An antibody Fv against ferrous iron transport protein A

This site on ferrous iron transport protein A from Eubacteriales posed a mixed chemical problem. Exposed leucines lay among acidic side chains, and beside them a short loop led into a helix rich in small residues. A binder had to cover nonpolar surface while satisfying the charges and backbone groups around it.

Target sequence, possibly a single domain: MERLVSLSGLKTGESAMITELLAQGAMYARLLDLGFTCGSRVCCLFSSALGNPRAYWVRGTVIALRHADAELVLCEAQPGEPEGEA

Starting design: VH: QVQLQQSAAELARPGASVKMSCKASGYTSTSQYIHWVKQRPGQGLEWIGYILIYLGRTEYNQNFKDKTTLTADKSSSTAYMQLNSLTSEDSAVYYCARFDDRTGNSYWGQGTLVTVSA VL: DIVLTQSPASLAVSLGQRATISCRASESLDFGDTTFLNWFQQTPGQPPKLLIYGASNLQSGVPARFSGSGSGTDFSLNIHPMEEDDTAMYFCQQIYDDRYTFGGGTKLEIK

Predicted complex (target, then binder):
Amino acid sequence: MERLVSLSGLKTGESAMITELLAQGAMYARLLDLGFTCGSRVCCLFSSALGNPRAYWVRGTVIALRHADAELVLCEAQPGEPEGEA
Amino acid sequence: QVQLQQSAAELARPGASVKMSCKASGYTSTSQYIHWVKQRPGQGLEWIGYILIYLGRTEYNQNFKDKTTLTADKSSSTAYMQLNSLTSEDSAVYYCARFDDRTGNSYWGQGTLVTVSA
Amino acid sequence: DIVLTQSPASLAVSLGQRATISCRASESLDFGDTTFLNWFQQTPGQPPKLLIYGASNLQSGVPARFSGSGSGTDFSLNIHPMEEDDTAMYFCQQIYDDRYTFGGGTKLEIK
Repeated sequence: MERLVSLSGLKTGESAMITELLAQGAMYARLLDLGFTCGSRVCCLFSSALGNPRAYWVRGTVIALRHADAELVLCEAQPGEPEGEA
Repeated sequence: QVQLQQSAAELARPGASVKMSCKASGYTSTSQYIHWVKQRPGQGLEWIGYILIYLGRTEYNQNFKDKTTLTADKSSSTAYMQLNSLTSEDSAVYYCARFDDRTGNSYWGQGTLVTVSA
Repeated sequence: DIVLTQSPASLAVSLGQRATISCRASESLDFGDTTFLNWFQQTPGQPPKLLIYGASNLQSGVPARFSGSGSGTDFSLNIHPMEEDDTAMYFCQQIYDDRYTFGGGTKLEIK
């Protein structure tokens, strides 16, 4: 019954809770520094005209990630997020 | 406890292909990167590439990009490496490995010997 | 790709003396407080064994006579005192990016 999605699969306005970083090396550390930590809520704000990169709201900050990097952020979709209606 | 079990040694003719396996057990995470490393007798270690089993995502050393194909079966936690167009230079031991950069652990398979002879 | 250059390629050291192996990276391997460099020991017929991670952290079960140092692009592995069991190949490895390359290796022998 788990609704695991990568961050790259969120549509504009959708939120999820980060469960795991699949990155390795310095990218793992970089994502942590940007606030992509297990248990943090993240929201997809918008994407560029080409769909890549996309902007995400995480821990009070807007962060742009390329699809290849967002793919490595594993999340659980948040059911019924009341304030996150997009 | 992470363990990596590799398939048996291969004896092949020049021009053939071989496909070897690396079965991972003891995993508790979806972050299953399996790296492949070549070592000819008495020589150094050459990084071939990796596959992230959960996503099927791969990266290759440029020197191996046309020689190798990395695939995986997520349900069995098994990674595969196929070597194409074999030559005597492909005779080597091939290791699969996992490197856990957060805890400093490394886990290596026992190696698969490939021997290419006419 | 990040290139790792080890020196020397071969080293002979008397029992009880110090062995020093160098590894130089073509790019910095640091991000924040973390250094993405490992050292491996390999005896013939065996897979490599991790000795040092993060440039200087001794892996569990590895004798204290092994030590690592360095940051940025310049790294060293030290073995002191040299013991008979230390005859092996030694490799540095970078794990900074997702293209985990190795140094060319150093053969260490008893003089």

All structures were predicted, and each effect described here reflects a computed assessment of the interface, with nothing measured. Numbering runs sequentially along each chain. Binder residues carry VH or VL, and residues without a prefix are the target's. Each candidate was made from, and compared with, the best design so far, called the working design.

The first candidate combined VL F31D and F36D. VL F31 had rested on the target's A26, A29 and R30, and VL F36 on G25 and A26. The calculation strongly disfavored the pair. No reliable pose emerged, plausibly because small, charged side chains made poor cover for a largely nonpolar patch.

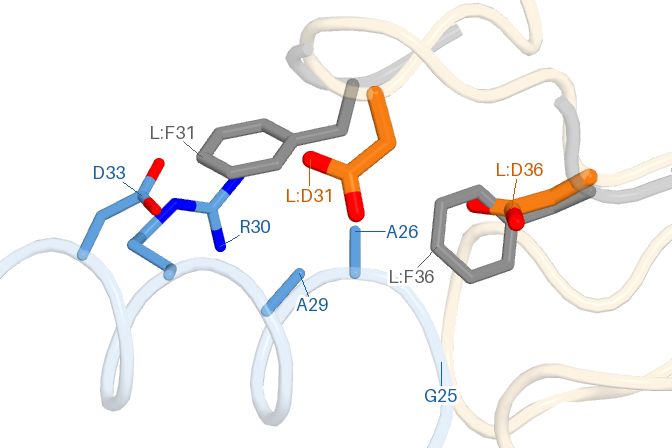
VL F31D and F36D are overlaid on the earlier pose near G25, A26, A29 and R30, with old side chains gray, new ones orange and target residues blue. The close-ups each come from a single predicted structure, whose polar contacts are dashed; the discussion ignores those that don't recur across predictions.

Next came VH S31N and H35T with VL F31W and Y96L. The original residues had contacted, respectively, E20 and L22, Q24, the target helix, and A26. This set was heavily disfavored. The model could not place it confidently, and no single replacement could be blamed.

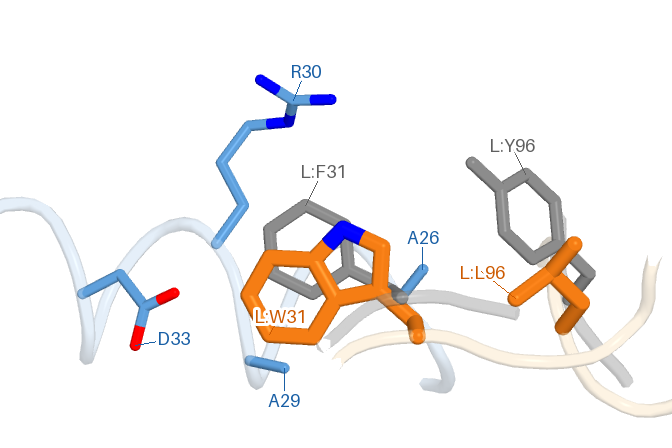
VL F31W and Y96L are shown with the target's A26, A29, R30 and D33.

VH T30N and L55F replaced a threonine that hydrogen-bonded to E20 and touched L74, and a leucine lying against L22 and E71. The calculation came out strongly against them. The pose shifted, the asparagine found no steady partner, the phenylalanine kept only L22, and VH Y54 left L74. Loosening the hold on the target's strands probably contributed.

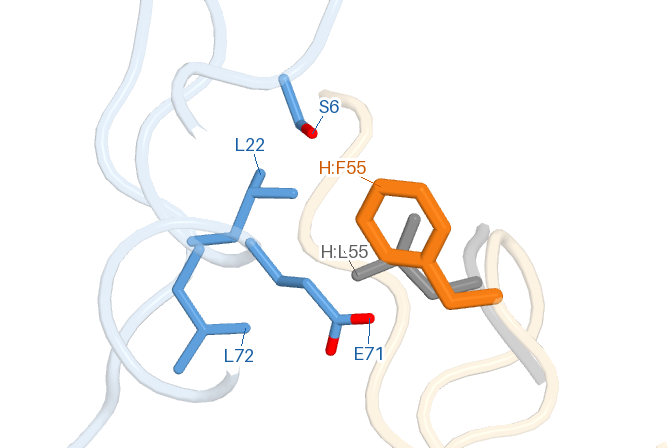
VH L55F is shown with L22, E71 and L72.

VH S31R altered a serine that touched L22 and bonded to E20 through its backbone. It was favored and became the working design. The arginine stayed against L22 and hydrogen-bonded to the backbone of A23, suggesting that its reach into the loop helped.

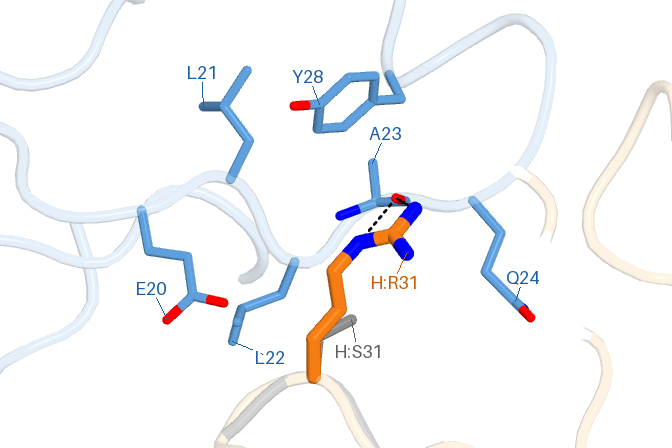
VH S31R is shown with E20, L22, A23 and Y28.

The following candidate carried VH S29N, R31Y, Y33T and D101T. VH S29 had grazed E20, while the other residues had hydrogen-bonded to the backbone of A23, L22 and G25, respectively. The calculation disfavored it. VH Y31 spread over L4, E20, L22 and L74, but those backbone bonds vanished, as did the bond from VH T30 to E20. Added packing apparently could not repay the polar losses.

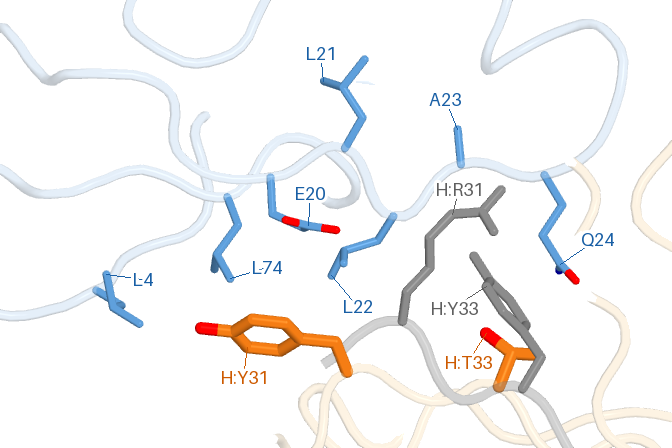
VH R31Y and Y33T are shown with L4, E20, L22, A23, Q24 and L74.

VH Y54V and VL F36M removed rings that lay on L74 and on G25 and A26, respectively. They were disfavored by a wide margin. The methionine kept the same neighbors, but the valine lost L74 and only brushed L22. Either the shorter reach or the loss of a flat face could have been responsible.

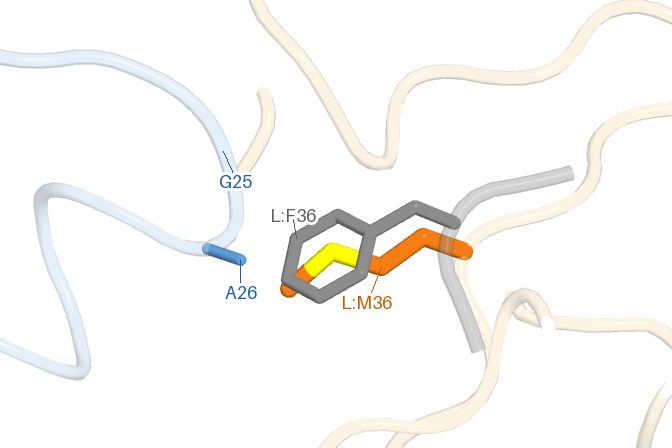
VL F36M is shown with G25 and A26.

VH S29T, T30R and D101S were tried with VL F36Y. The old residues had, in order, grazed E20, contacted E20 and L74, bonded to the G25 backbone, and covered G25 and A26. The calculation favored the combination, and all its replacements were carried forward. VH R30 formed a salt bridge with E20 and packed against L4, while VL Y36 preserved the ring's contacts. VH T29 and S101 made only glancing contact. The charge pairing was an attractive explanation, although it was never isolated.

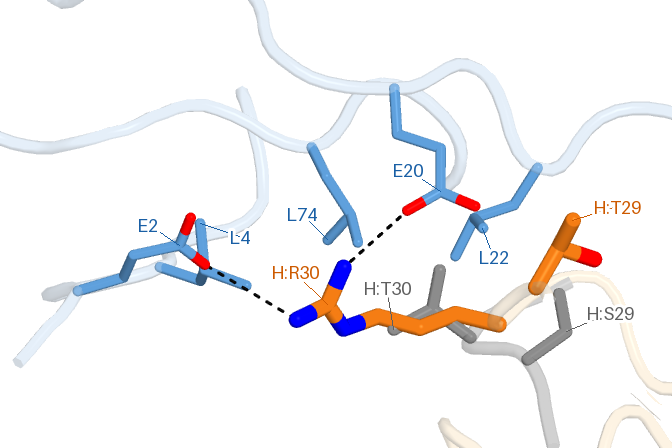
VH T30R and S29T are shown with E2, L4, E20 and L74.

VL Y36L then exchanged the ring over G25 and A26 for a branched side chain. This alone was strongly disfavored. The leucine touched only A26, and VL Y96 lost a hydrogen bond to the target's R30. Glycine leaves the backbone exposed, and a flat ring probably covered it better.

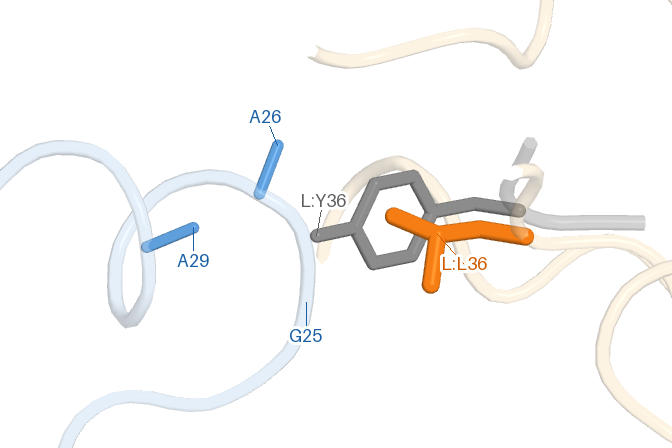
VL Y36L is shown with G25, A26 and A29.

Another candidate joined VH Y33L and S101N to VL Y36F and Y96I. VH Y33 had held L22 and Q24, VH S101 had skimmed G25, and the VL tyrosines had covered G25 and A26, with VL Y96 also bonding to the target's R30. The result was heavily disfavored. The asparagine gained backbone bonds to L21 and A23, but the pose moved, VH L33 lost L22, and VH R30 lost its salt bridge. Those losses seemed to outweigh the gains.

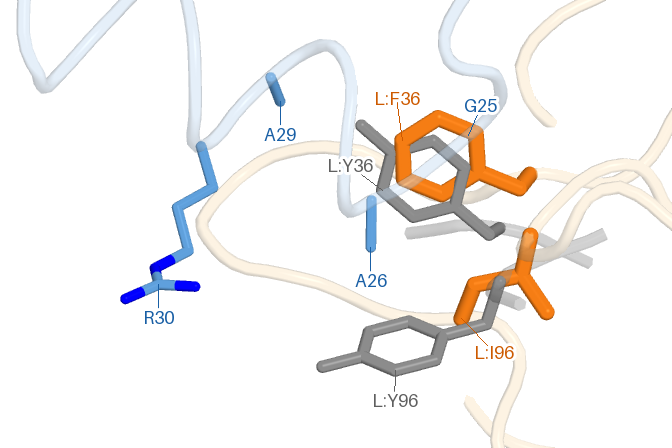
VL Y96I and Y36F are shown with the target's G25, A26, A29 and R30.

VH R57K and VL Y100E changed an arginine contacting A68, E71 and L72, and a tyrosine bonded to Q24. The calculation was essentially indifferent, so the working design stayed. Lysine retained the E71 salt bridge and L72 packing without the A68 backbone bond, while glutamate hardly reached Q24. The lost bonds appeared dispensable.

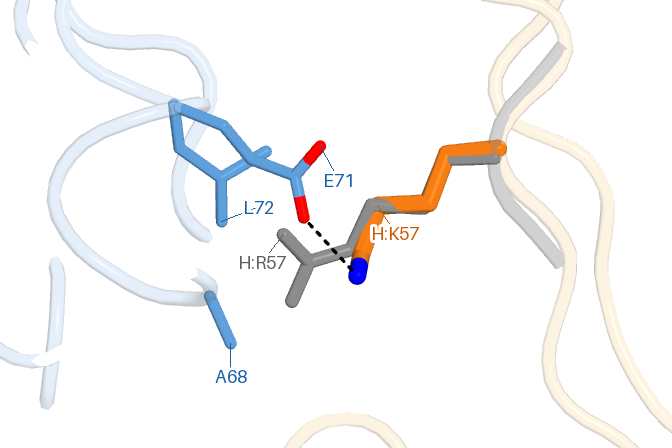
VH R57K is shown with A68, E71 and L72.

VH R31S, paired with VL Y100D, restored the original serine. The arginine had by then contacted L21, L22, A23 and Y28, and the tyrosine had held Q24. Favored by the calculation, this became the working design. The serine bonded to the L22 backbone, and the aspartate made no steady contact. Q24 lost its bond to VH H35 but gained bonds to VH S101, and VH R30 reached L74. Since arginine had helped earlier, the preference at VH 31 may have depended on its surroundings, or the VL replacement may have supplied the gain.

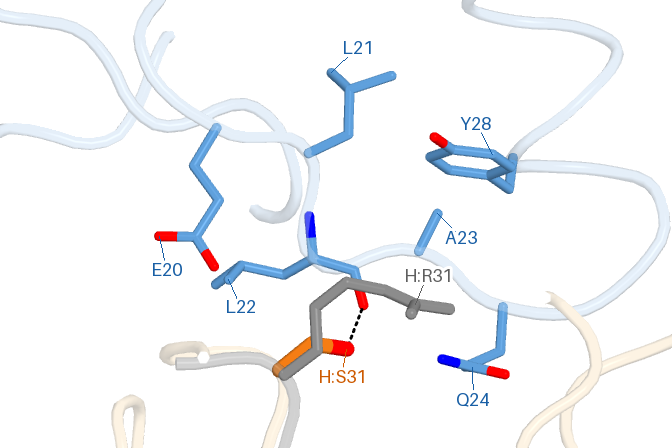
VH R31S is shown with L21, L22, A23 and Y28.

VH R30E, Y54M, L55I and D100S came next. The arginine had paired with E2 and E20 and lain on L4 and L74. The others had touched L74, L22 and E71, and, faintly, Q24. The calculation disfavored this set. Methionine and isoleucine maintained the packing, but glutamate and serine found no stable contact, and VH S31 lost its bond to L22. Reversing the charge beside an acidic patch was the likeliest cause.

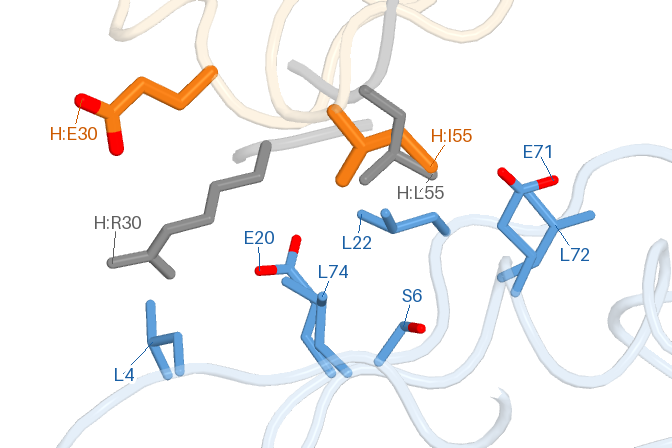
VH L55I and R30E are shown with L4, E20, L22, E71 and L74.

VL Y96R replaced a residue that packed on A26 and shared a backbone-to-backbone hydrogen bond with it. It was neither favored nor disfavored, and was not kept. Arginine preserved both interactions, suggesting that the ring itself was unnecessary.

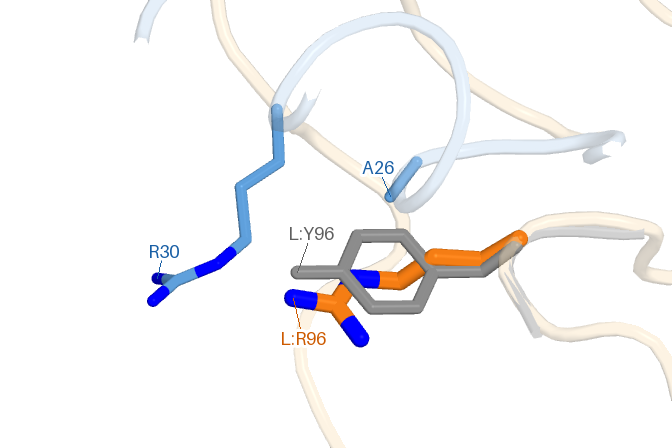
VL Y96R is shown with the target's A26 and R30.

VH R30H, Y33N and R57Y were combined with VL Y36S. These positions had held, respectively, the patch around E20, the loop at L22, the helix at E71, and G25 and A26. The calculation strongly disfavored the candidate. It gave no trustworthy pose, perhaps because so much of the interface had been disturbed together.

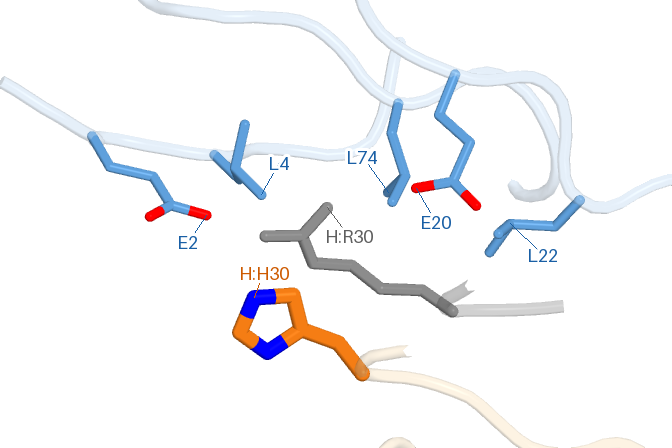
VH R30H is overlaid on the earlier pose near E2, L4, E20 and L74.

VH R102H changed an arginine that lay on Y28 and bonded to the backbone of L21 and A23. The calculation showed no clear preference, leaving the working design in place. Histidine kept only the Y28 packing, so those bonds seemed to add little.

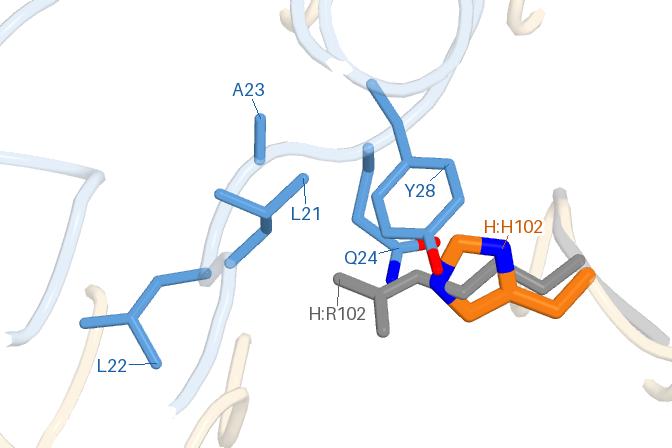
VH R102H is shown with L21, A23 and Y28.

VL F31Y added a hydroxyl to the ring covering the target's A26, A29 and R30. The predicted interface was about as good as before, and the replacement was not adopted. Tyrosine retained the packing and hydrogen-bonded to D33, a bond that may merely have substituted for one with water.

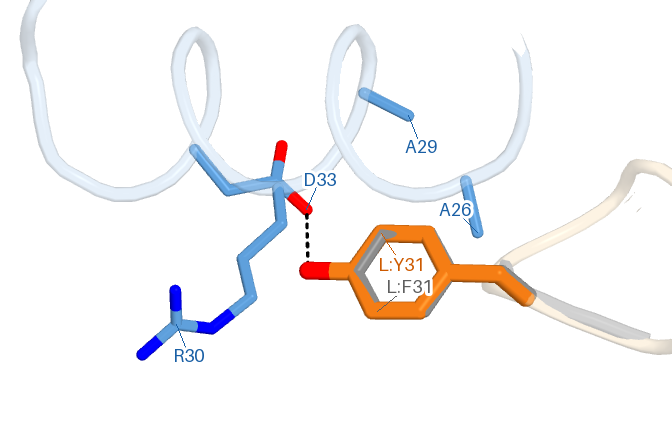
VL F31Y is shown with the target's A26, A29, R30 and D33.

VH F99H, D100G and R102T were tried with VL Y36V. The first two positions had brushed Q24, the arginine had contacted L21, A23 and Y28, and the tyrosine had covered G25 and A26. This candidate was disfavored by a large margin. Of the new residues only histidine touched the target, faintly, and VH S101 lost its bonds to Q24. Shortening these side chains probably left the loop and helix poorly supported.

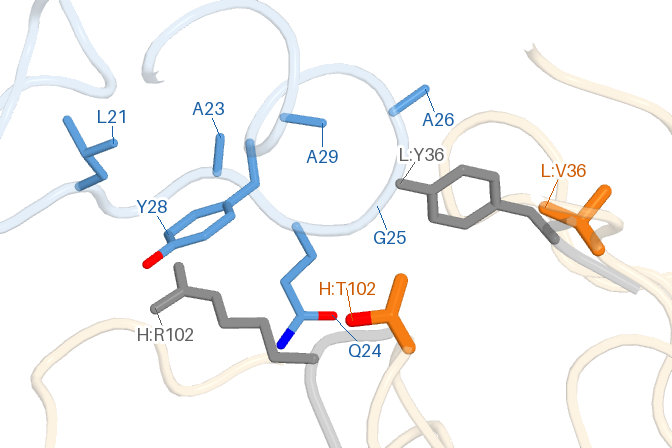
VH R102T and VL Y36V are shown with L21, A23, G25, A26 and Y28.

The best design overall was the one produced by VH R31S and VL Y100D. It differed from the start by VH S29T, T30R and D101S and VL F36Y and Y100D. The calculation strongly favored it over the start, and its interface was predicted with confidence.

Final design: VH: QVQLQQSAAELARPGASVKMSCKASGYTTRSQYIHWVKQRPGQGLEWIGYILIYLGRTEYNQNFKDKTTLTADKSSSTAYMQLNSLTSEDSAVYYCARFDSRTGNSYWGQGTLVTVSA VL: DIVLTQSPASLAVSLGQRATISCRASESLDFGDTTYLNWFQQTPGQPPKLLIYGASNLQSGVPARFSGSGSGTDFSLNIHPMEEDDTAMYFCQQIYDDRDTFGGGTKLEIK

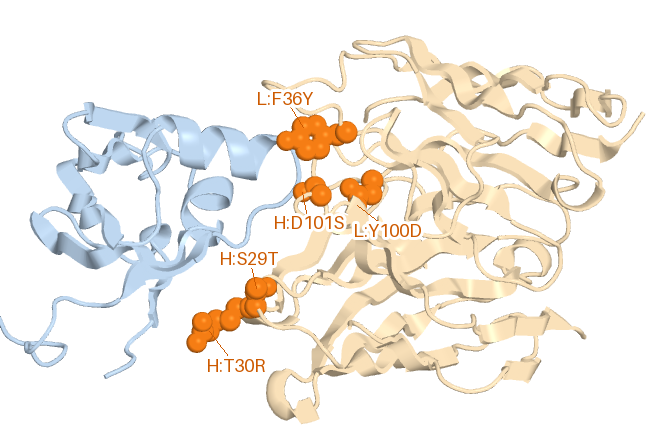
The final complex is shown with the target pale blue, the binder pale orange and side chains that differ from the start as orange spheres.

The predictions favored a nonpolar center flanked by positive charges. VH Y33, L52, Y54 and L55 covered L22 and L74. Arginine at VH 30 paired with E2 and E20, and arginine or lysine at VH 57 met E71. Serines at VH 31 and 101, along with VH Y33, supplied hydrogen bonds to the loop from L22 to G25, although these preferences came from combined replacements. The clearest requirement was an aromatic ring at VL 36, over G25 and A26. Phenylalanine or tyrosine suited VL 31, VL 96 accepted tyrosine or arginine, and VH 102 accepted arginine or histidine against Y28. The predictions argued against nonaromatic residues at VL 36 and, less directly, against an acid at VH 30 or the loss of tyrosine at VH 33 or 54.